Mutational analysis of a nanobody designed against a bacterial pyrophosphokinase

The target is 2-amino-4-hydroxy-6-hydroxymethyldihydropteridine pyrophosphokinase from Bacteroidales.

Target sequence: MKYYLNIGTNLGDRHSNLMRAIALLSAGTGGCQVSSIVQSRAWGFDSPHDFLNVGVALTTSKTARQVLDWIHGIEAQLGSPCHRDAAGHYIDRLVDIDIVYIEQDTATHGRHSRWQQVTIDEPGLTVPHPHLMERPFFLTPLRQLRPATFES

Starting nanobody, numbered sequentially rather than by an antibody scheme: EVQLVESGGGLVQPGGSLRLSCAASGRTEGIVLMAWFRQAPGQEREFVAGISLEEGKPLYADSVRGRFTNSRDNSKNTLYLQMNSLRAEDTAVYYCAAFKLVRDEDTGVYVFRVYWGQGTLVTVSS

Computed backbone of the complex, before any changes:
């Protein structure tokens, strides 16, 4: 299946966090497509607290549950327990990786590719992402990756 | 296209040191990150250390922070990994990887491609 992911970060070295997350995803799949970085600002100033988001498209034979477990492993590796706040509490994840959209090629023998949107509604796993259409930092990167079945 | 050659692996006792090298050649323009990964038997390949070529900033997995030092020779397009205070759990095949950002001219979409070396075995054993 083709998975459309979104990586968000607002803590630490944000570009470095995105680069490491993309590298881990690429290493697990042999490569991926990436969108432009989208910045969300709370008050119009460039700030270390502003979110950066990037879209990633990749193809894998993993199920959506396996991909979710895999991206949780990546988040954990990047946001190690060695990172603590001033009170000694573990910092939450340095990146958040979401499954935003899924497509599957249903082509039959000798036919052109026939892409189909995949819908999943399971505990802790909803695809397309339930807030996709209302969050520009999900929607803009997804459109740049040009899914075959999305808004076409 | 991009060719990566690792060297410096071997057998070492716990607490010992090794230095790995990765020489990049071929079409190296567009490489944005070079990194070391490792794979122990029965495990998935994991990130160890990397350097962003645009910023030159070293990146480390928490399991190796403070023990491993990543560096680059600017004149030879060579990535180094200095591994100190080695432990049995560091035993793995170590792979060099180069990450290239390429724009697909037909779609305008960017592709993040990975190129791998052949790997070099590091064994930490008493």
């Amino acid at each position: 299946m083709k998975y459309y992911l979104n990586i968000g970060t607002n803590l630490g070295d944000r570009h470095s966090n995105l680069m490491r997350a993309i590298a881990l995803l690429s290493a697990g799949t042999g490569g991926c497509q990436v969108s432009s970085i989208v910045q969300s600002r709370a008050w119009g100033f460039d700030s270390p607290h502003d979110f950066l988001n990037v879209g990633v498209a990749l193809t894998t034979s993993k199920t959506a549950r396996q991909v979710l477990d895999w991206i949780h492993g990546i988040e954990a590796q990047l946001g190690s327990p060695c990172h603590r706040d001033a009170a000694g509490h573990y910092i939450d994840r340095l990146v958040d990786i979401d499954i935003v959209y899924i497509e599957q090629d249903t082509a039959t023998h000798g036919r052109h590719s026939r892409w189909q949107q995949v819908t999943i509604d399971e505990p802790g796993l909803t695809v397309p992402h339930p807030h996709l259409m209302e969050r520009p930092f999900f929607l803009t990167p997804l459109r740049q990756l040009r899914p075959a079945t999305f808004e076409s | 296209e991009v060719q990566l050659v690792e060297s410096g692996g071997g057998l070492v006792q716990p607490g010992g040191s090794l230095r790995l090298s990765c020489a990049a050649s071929g079409r190296t323009e567009g490489i944005v990150l070079m990194a070391w990964f490792r794979q122990a038997p029965g495990q998935e390949r994991e990130f160890v250390a990397g350097i962003s070529l645009e910023e030159g900033k070293p990146l480390y997995a928490d399991s190796v922070r403070g023990r491993f030092t990543n560096s680059r020779d600017n004149s030879k397009n060579t990535l180094y990994l200095q591994m100190n205070s080695l432990r049995a759990e560091d035993t793995a095949v170590y792979y060099c990887a180069a990450f290239k950002l390429v724009r697909d001219e037909d779609t305008g979409v960017y592709v993040f491609r990975v190129y791998w070396g052949q790997g070099t075995l590091v064994t930490v054993s008493s």

All structures here are computer models, and the effects on binding are predicted from them rather than measured.

Step 1. With V114E in place, the binder is predicted to underperform the starting design, which serves as the reference until a better variant replaces it. Val114 in CDR3 rests against Gly30 in a target loop. Glutamate keeps that contact and hydrogen-bonds to the backbone of target Gly30 and Gly31. Elsewhere, binder Glu44 gains a salt bridge to target Lys62, while binder Phe99 leaves target Ser26. The new polar bonds may not repay the lost packing and the cost of taking a charge out of water.

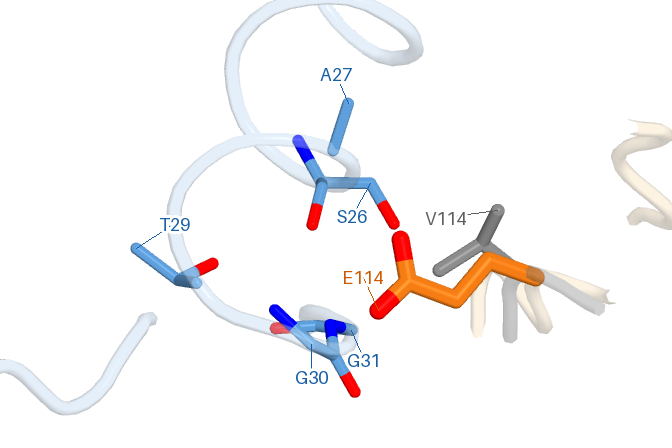
V114E beside target Ser26, Gly30 and Gly31, with the old side chain in gray, the new one in orange and target residues in blue. Each close-up shows one of several predicted models, with close polar atoms joined by dashes; a bond that most other predictions lack is treated as absent in the text.

Step 2. With K57M, the modelled association with the target seems to hold. Lys57 in CDR2 forms a salt bridge with target Asp13, whereas methionine only grazes that residue. The bridge therefore appears to add little, as is common for ion pairs exposed to water. The reference is unchanged.

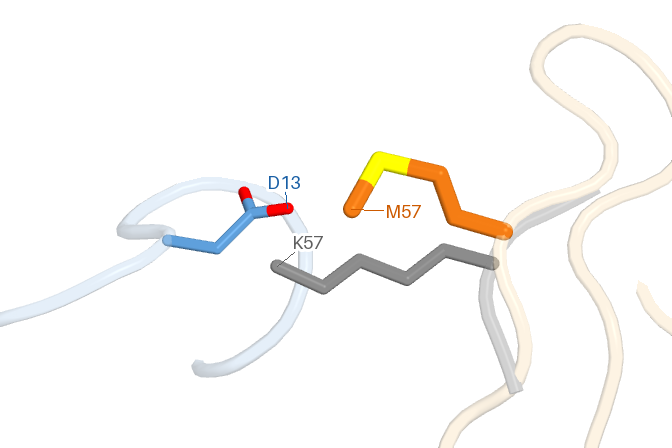
K57M beside target Asp13.

Step 3. Introducing V109I and V114R is expected to lower binding sharply. In CDR3, Val109 lies against target Gln33 and Arg146, and isoleucine exchanges the latter for Leu145. Binder Arg114 stays on target Gly30 and hydrogen-bonds to the backbone of Ser26, Ala27 and Thr29. Binder Glu55 gains a hydrogen bond to target Ser16, but binder Leu33 loses target Met19. As in step 1, a charge at position 114 may be costly, although the two mutations are not separated here.

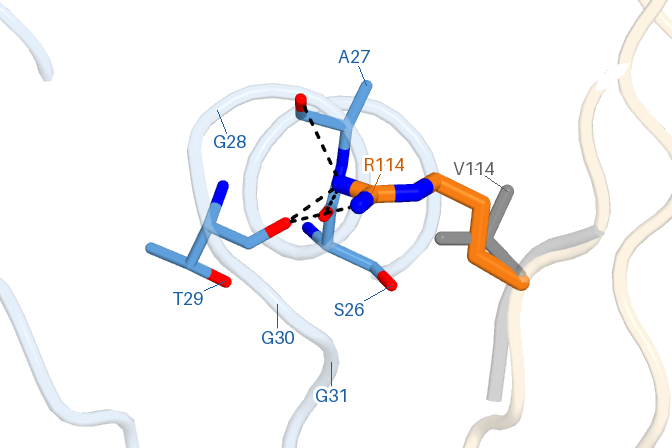
V114R with the target segment from Ser26 to Gly31.

Step 4. Against the reference, the F99E variant loses heavily on predicted affinity. Phe99 in CDR3 covers Ala23 and Ser26 on a target helix. The variant cannot be placed reliably on the target, so its contacts are unknown. A carboxylate is probably a poor substitute for a ring over these small, uncharged residues.

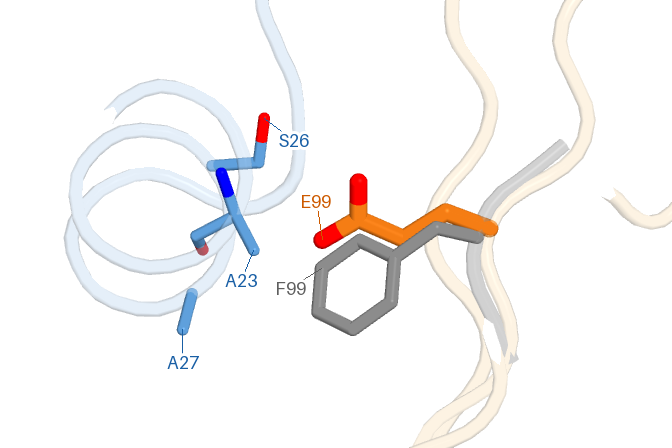
F99E laid onto the earlier design's pose, with target Ala23, Ser26 and Ala27.

Step 5. In terms of computed binding, V32A with L59G makes the binder far inferior to the reference. Val32 in CDR1 contacts target Met19, and Leu59 in CDR2 lies against target Arg20. No dependable binding pose emerges once both are shortened. Loss of nonpolar contact along the helix is a plausible cause, but neither mutation can be blamed alone.

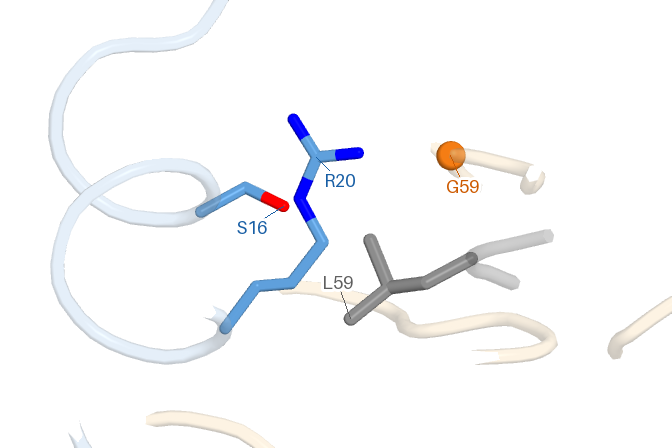
L59G near target Ser16 and Arg20.

Step 6. The variant carrying F99L and L101S is compared with the reference, and its predicted binding is judged about equivalent. The nanobody shifts on the target. Its Leu99 meets target Met19 instead of Ala23 and Ser26, and Ser101, also in CDR3, gives up leucine's marginal contact with target Val34. Binder Phe37 moves from target Ala27 to Ala23, while binder Arg45 and Val111 reach target Ala27 and Ser35, respectively. These gains may offset the departure of binder Phe47 and Leu59 from target Leu24 and Arg20. Neither mutation is kept.

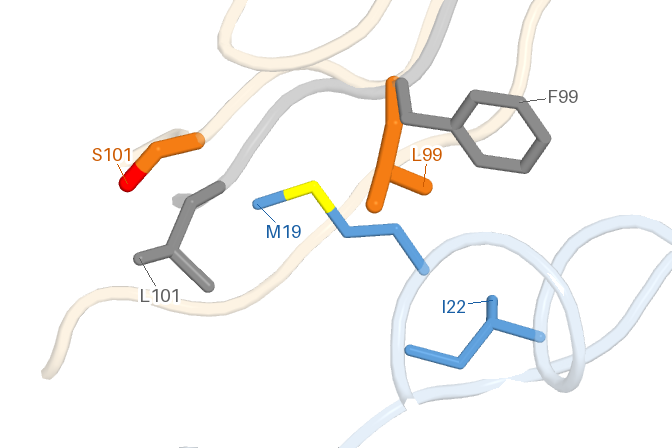
F99L and L101S near target Met19 and Ile22, with the old binder laid onto the new pose.

Step 7. With V32W and V109H in place, the binder is predicted to fall far short of the reference. Binder Val32 normally meets target Met19, and binder Val109 meets target Gln33 and Arg146. The larger rings may not fit where the valines sit, but the variant's placement is too uncertain to show this or to single out either mutation.

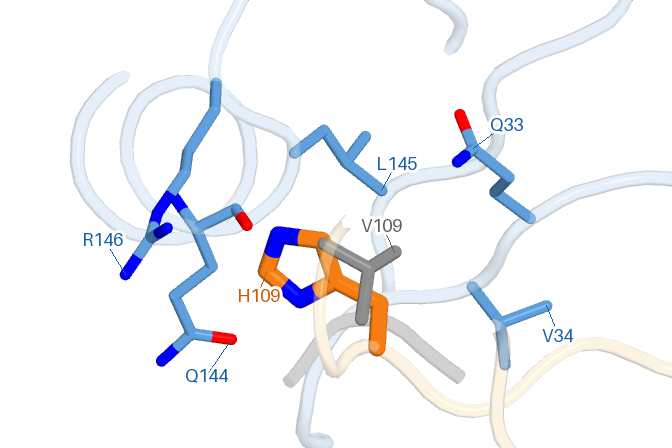
V109H near target Gln33, Leu145 and Arg146.

Step 8. With L33I and V109W, the modelled association seems to deteriorate severely. In the reference, Leu33 of CDR1 shares target Met19 with binder Val32. The variant has no trustworthy pose from which to read contacts. A ring at binder position 109, beside target Gln33 and Arg146, is common to this step and the previous one, though the altered branching at binder position 33 could also matter.

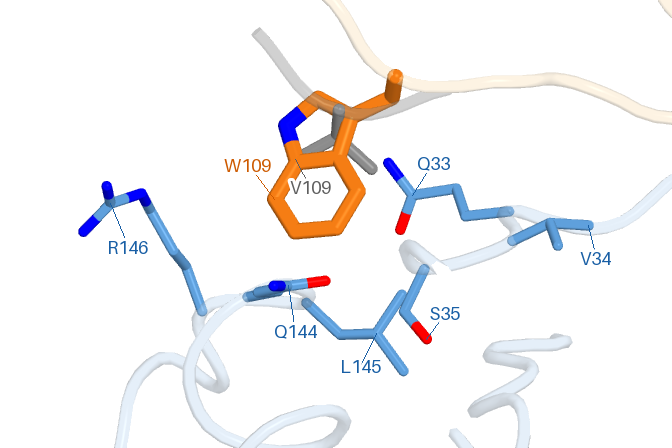
V109W near target Gln33, Ser35 and Arg146.

Step 9. Introducing F112V is expected to raise binding. Phe112 in CDR3 presses on target Met19, Ile22 and Ala23, while its backbone hydrogen-bonds to that of Cys32 in a target strand. Valine keeps the bond and settles against Cys32 itself. The rest of the loop adjusts: binder Val109 moves from target Gln33 to Gln144, binder Val114 moves from target Gly30 to Ser26, and binder Thr107 trades its hydrogen bond to target Arg146 for packing. A smaller side chain may let CDR3 seat more comfortably between helix and strand. This variant becomes the reference.

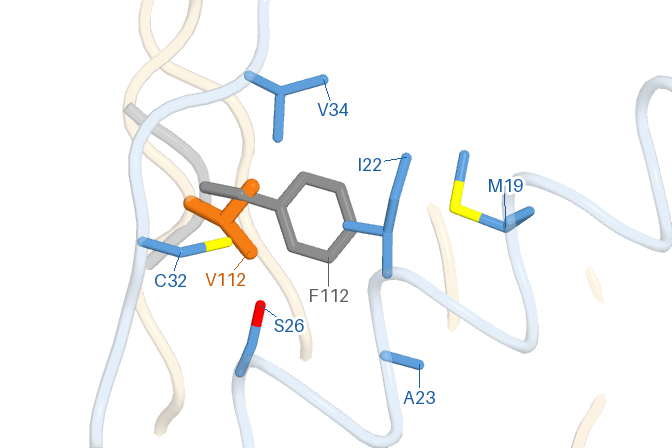
F112V among target Met19, Ile22, Ala23 and Cys32.

Step 10. Against the new reference, the F99I variant loses on predicted affinity. Isoleucine retains target Ala23 but not Ser26, suggesting that it covers the helix less well than the ring does. New contacts of binder Leu101 with target Met19 and binder Val112 with target Val34 do not compensate. The salt bridge from binder Lys57 to target Asp13 also disappears.

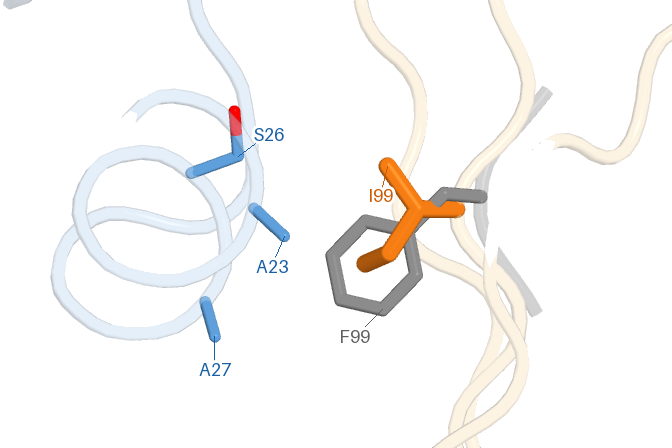
F99I facing target Ala23, Ser26 and Ala27.

Step 11. In terms of computed binding, L59T with D106V presumably makes the binder inferior to the reference. Binder Thr59 still lies against target Arg20. Asp106 in CDR3 only brushes target Arg146, and valine there finds no consistent partner. Binder Val112 again gains target Val34, and binder Lys57 loses its salt bridge, which seems dispensable in step 2. The contacts do not clearly explain the decline.

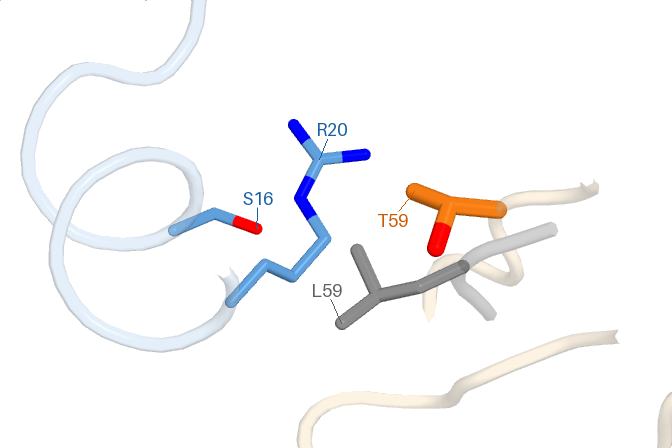
L59T near target Ser16 and Arg20.

Step 12. The L59D variant is compared with the reference, and its predicted binding is judged worse. Leucine rests on target Arg20, whereas aspartate makes only glancing contact with Arg20, Gln77 and Leu78. No salt bridge forms despite the opposite charges. This position apparently benefits more from a sizeable nonpolar group, which can lie along the arginine side chain.

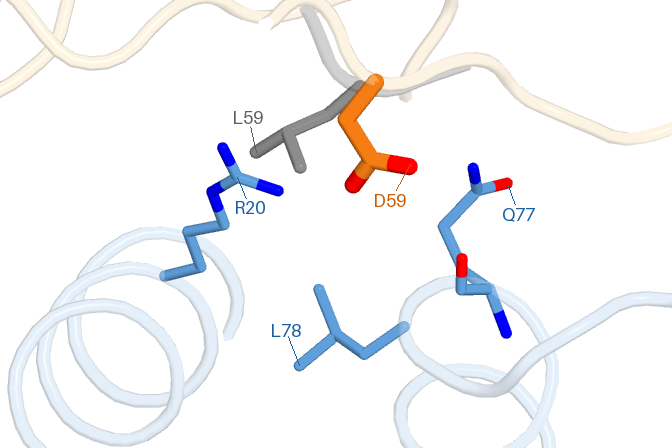
L59D near target Arg20, Gln77 and Leu78, with the old binder laid onto the new pose.

Step 13. With S52E and K57S in place, the binder is predicted to outperform the reference. In CDR2, Ser52 has no stable partner, but the longer glutamate reaches target Ser16 and hydrogen-bonds to it. Binder Ser57 gives up the bridge to target Asp13 and makes a backbone hydrogen bond to Arg20. Binder Leu33 and Leu59 add packing with target Ala23 and Leu78, respectively, while binder Thr107 leaves target Arg146. Together the mutations seem to fit CDR2 more closely to the helix, and both are carried forward.

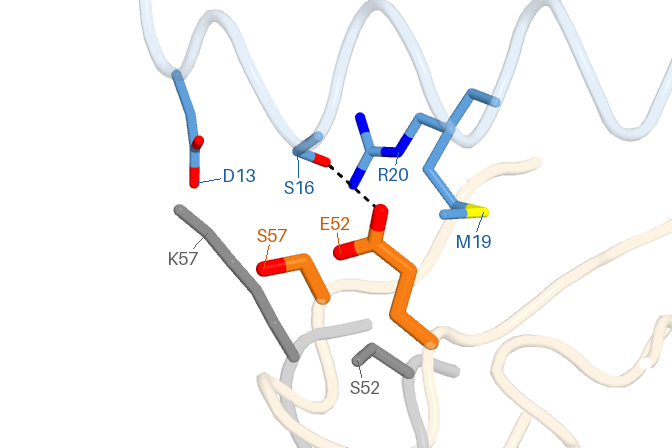
S52E and K57S with target Asp13, Ser16 and Arg20.

Step 14. With P58S and V112Y, the modelled association seems to deteriorate greatly. Serine loses the faint contact of CDR2 Pro58 with target Arg20. Binder Tyr112 hydrogen-bonds to target His15 and lies among Leu18, Met19, Ile22 and Ile37, but lacks valine's backbone bond to target Cys32. The nanobody shifts, losing both hydrogen bonds from step 13 and the contact of its Leu33 with target Ala23. Bulk at position 112 is the likelier cause given step 9, although removing the proline may contribute.

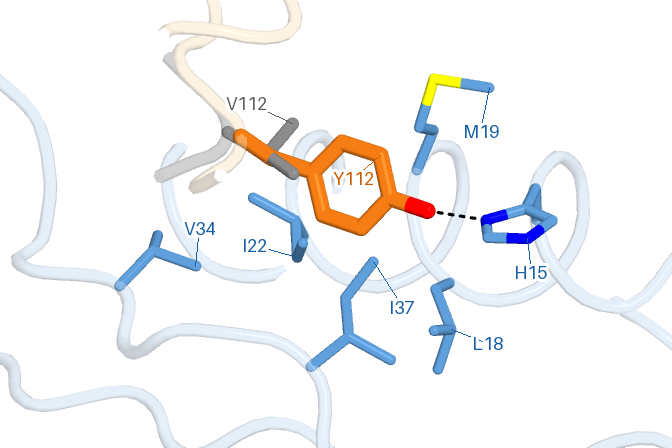
V112Y near target His15, Leu18, Met19, Ile22 and Ile37, with the old binder laid onto the new pose.

Step 15. Introducing P58G and V109K is expected to lower binding. Binder Gly58, like proline, hardly reaches target Arg20, but neighbouring Ser57 loses its backbone bond to that residue. Binder Lys109 replaces valine's packing against target Gln144 and Leu145 with a hydrogen bond to the Leu145 backbone and contact with Arg146. A more flexible CDR2, reduced nonpolar contact at position 109, or both could be responsible.

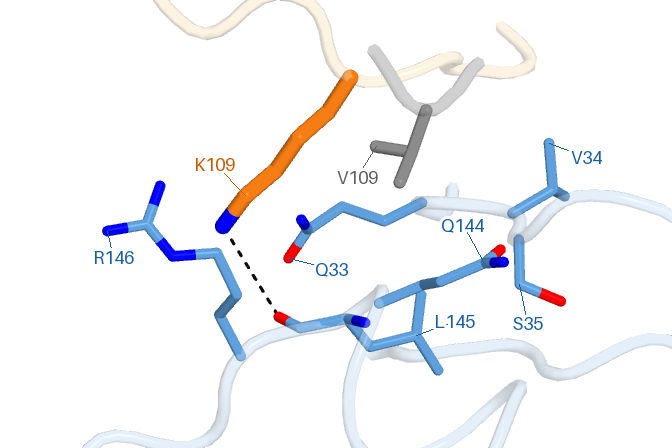
V109K beside target Gln144, Leu145 and Arg146.

Step 16. Against the reference, the variant with F99M and V114S loses on predicted affinity. Binder Phe99 by now spans target Ala23, Ser26 and Ala27, while methionine covers Ile22 and Ala23. Binder Ser114 hydrogen-bonds to target Ser26, where valine packs. Binder Glu52 gains a bond to target His15 but approaches the like-charged Asp13, and binder Thr107 regains target Arg146. The step 13 gains of binder Leu33, Ser57 and Leu59 vanish. Poorer helix coverage may underlie the result, with each mutation's share unresolved.

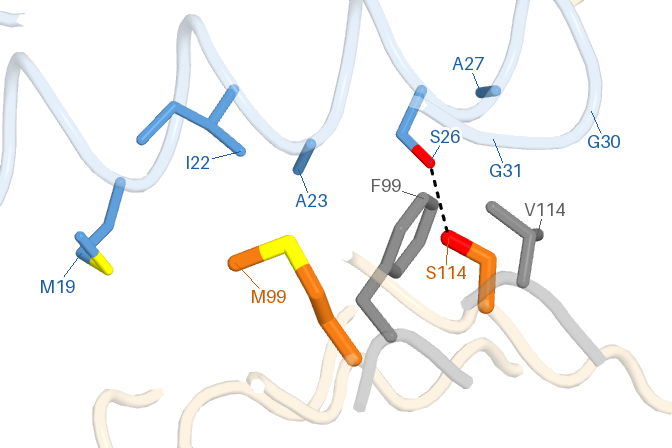
F99M and V114S with target Ile22, Ala23, Ser26 and Ala27.

Step 17. In terms of computed binding, F99V presumably leaves the binder inferior to the reference. Valine reaches only target Ala23, giving up Ser26 and Ala27. Binder Val112 exchanges target Ser26 for Val34, and binder Ser57 loses its bond to target Arg20. Like isoleucine, this side chain seems too compact to replace the ring.

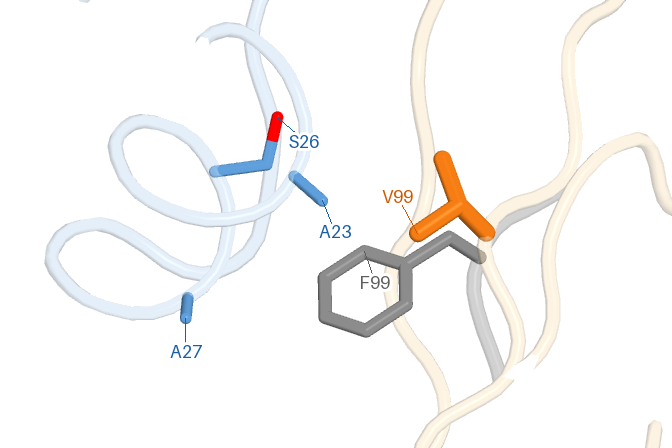
F99V facing target Ala23, Ser26 and Ala27.

Step 18. The variant carrying V109I and V114P is compared with the reference, and its predicted binding is judged better. Binder Ile109 touches target Gln33, Leu145 and Arg146, where valine meets Gln144 and Leu145. Binder Pro114 sits on target Ala27 and Gly30 instead of Ser26. Binder Thr107 and Val112 gain backbone hydrogen bonds to target Arg146 and Ser26, respectively, and binder Leu33 reaches target Arg20, although Val112 no longer packs against target Cys32. Proline may steady the loop while keeping it nonpolar. V109I also occurs in step 3, which points to arginine as the liability there, though the backgrounds differ. Both mutations are kept.

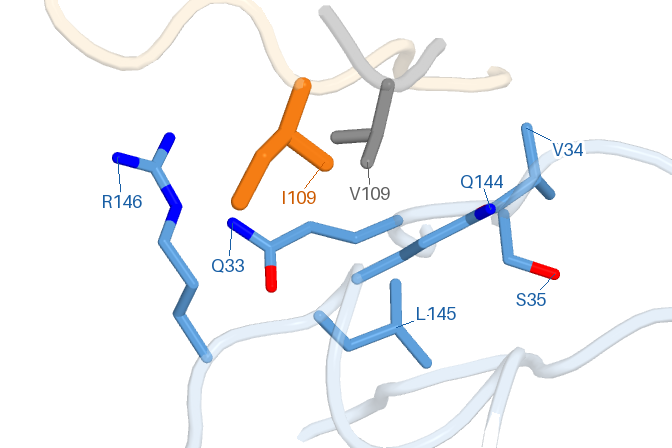
V109I among target Gln33, Leu145 and Arg146.

The best design overall carries S52E, K57S, V109I, F112V and V114P. It is predicted to bind far better than the starting nanobody, and its interface is modelled with confidence.

Final sequence: EVQLVESGGGLVQPGGSLRLSCAASGRTEGIVLMAWFRQAPGQEREFVAGIELEEGSPLYADSVRGRFTNSRDNSKNTLYLQMNSLRAEDTAVYYCAAFKLVRDEDTGIYVVRPYWGQGTLVTVSS

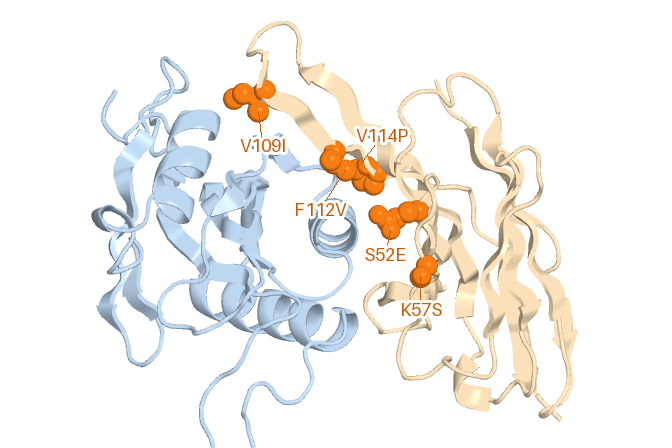
The final complex, with the target in pale blue, the binder in pale orange and the side chains that differ from the start as orange spheres.

The predictions favor a largely nonpolar surface over the target helix from Met19 to Ala27. The binder supplies it with Val32, Leu33, Leu59 and Phe99, supported by framework Phe37, Phe47 and Trp116. Position 59 favors leucine over the shorter or polar residues tried. Position 99 favors phenylalanine, matched only by leucine together with L101S in a shifted pose. Polar contacts suit the Ser16 end of the helix, where binder Glu52 bonds to target Ser16 and forms a salt bridge with Arg20, and binder Ser57 adds a backbone bond to that arginine.

Along the target strand, the models favor a CDR3 whose Tyr110 and Val112 pair backbone to backbone with target Val34 and Cys32. Compact nonpolar side chains suit this loop: valine at 112, and isoleucine at 109 combined with proline at 114. The predictions argue against aromatic bulk at 112 and acidic residues at 59, 99 or 114. On the weaker evidence of paired mutations, they also disfavor rings or lysine at 109, arginine or serine at 114, and replacement of binder Val32 or Pro58. Extra side-chain hydrogen bonds do not by themselves improve predicted binding, particularly when packing or backbone pairing is lost in exchange.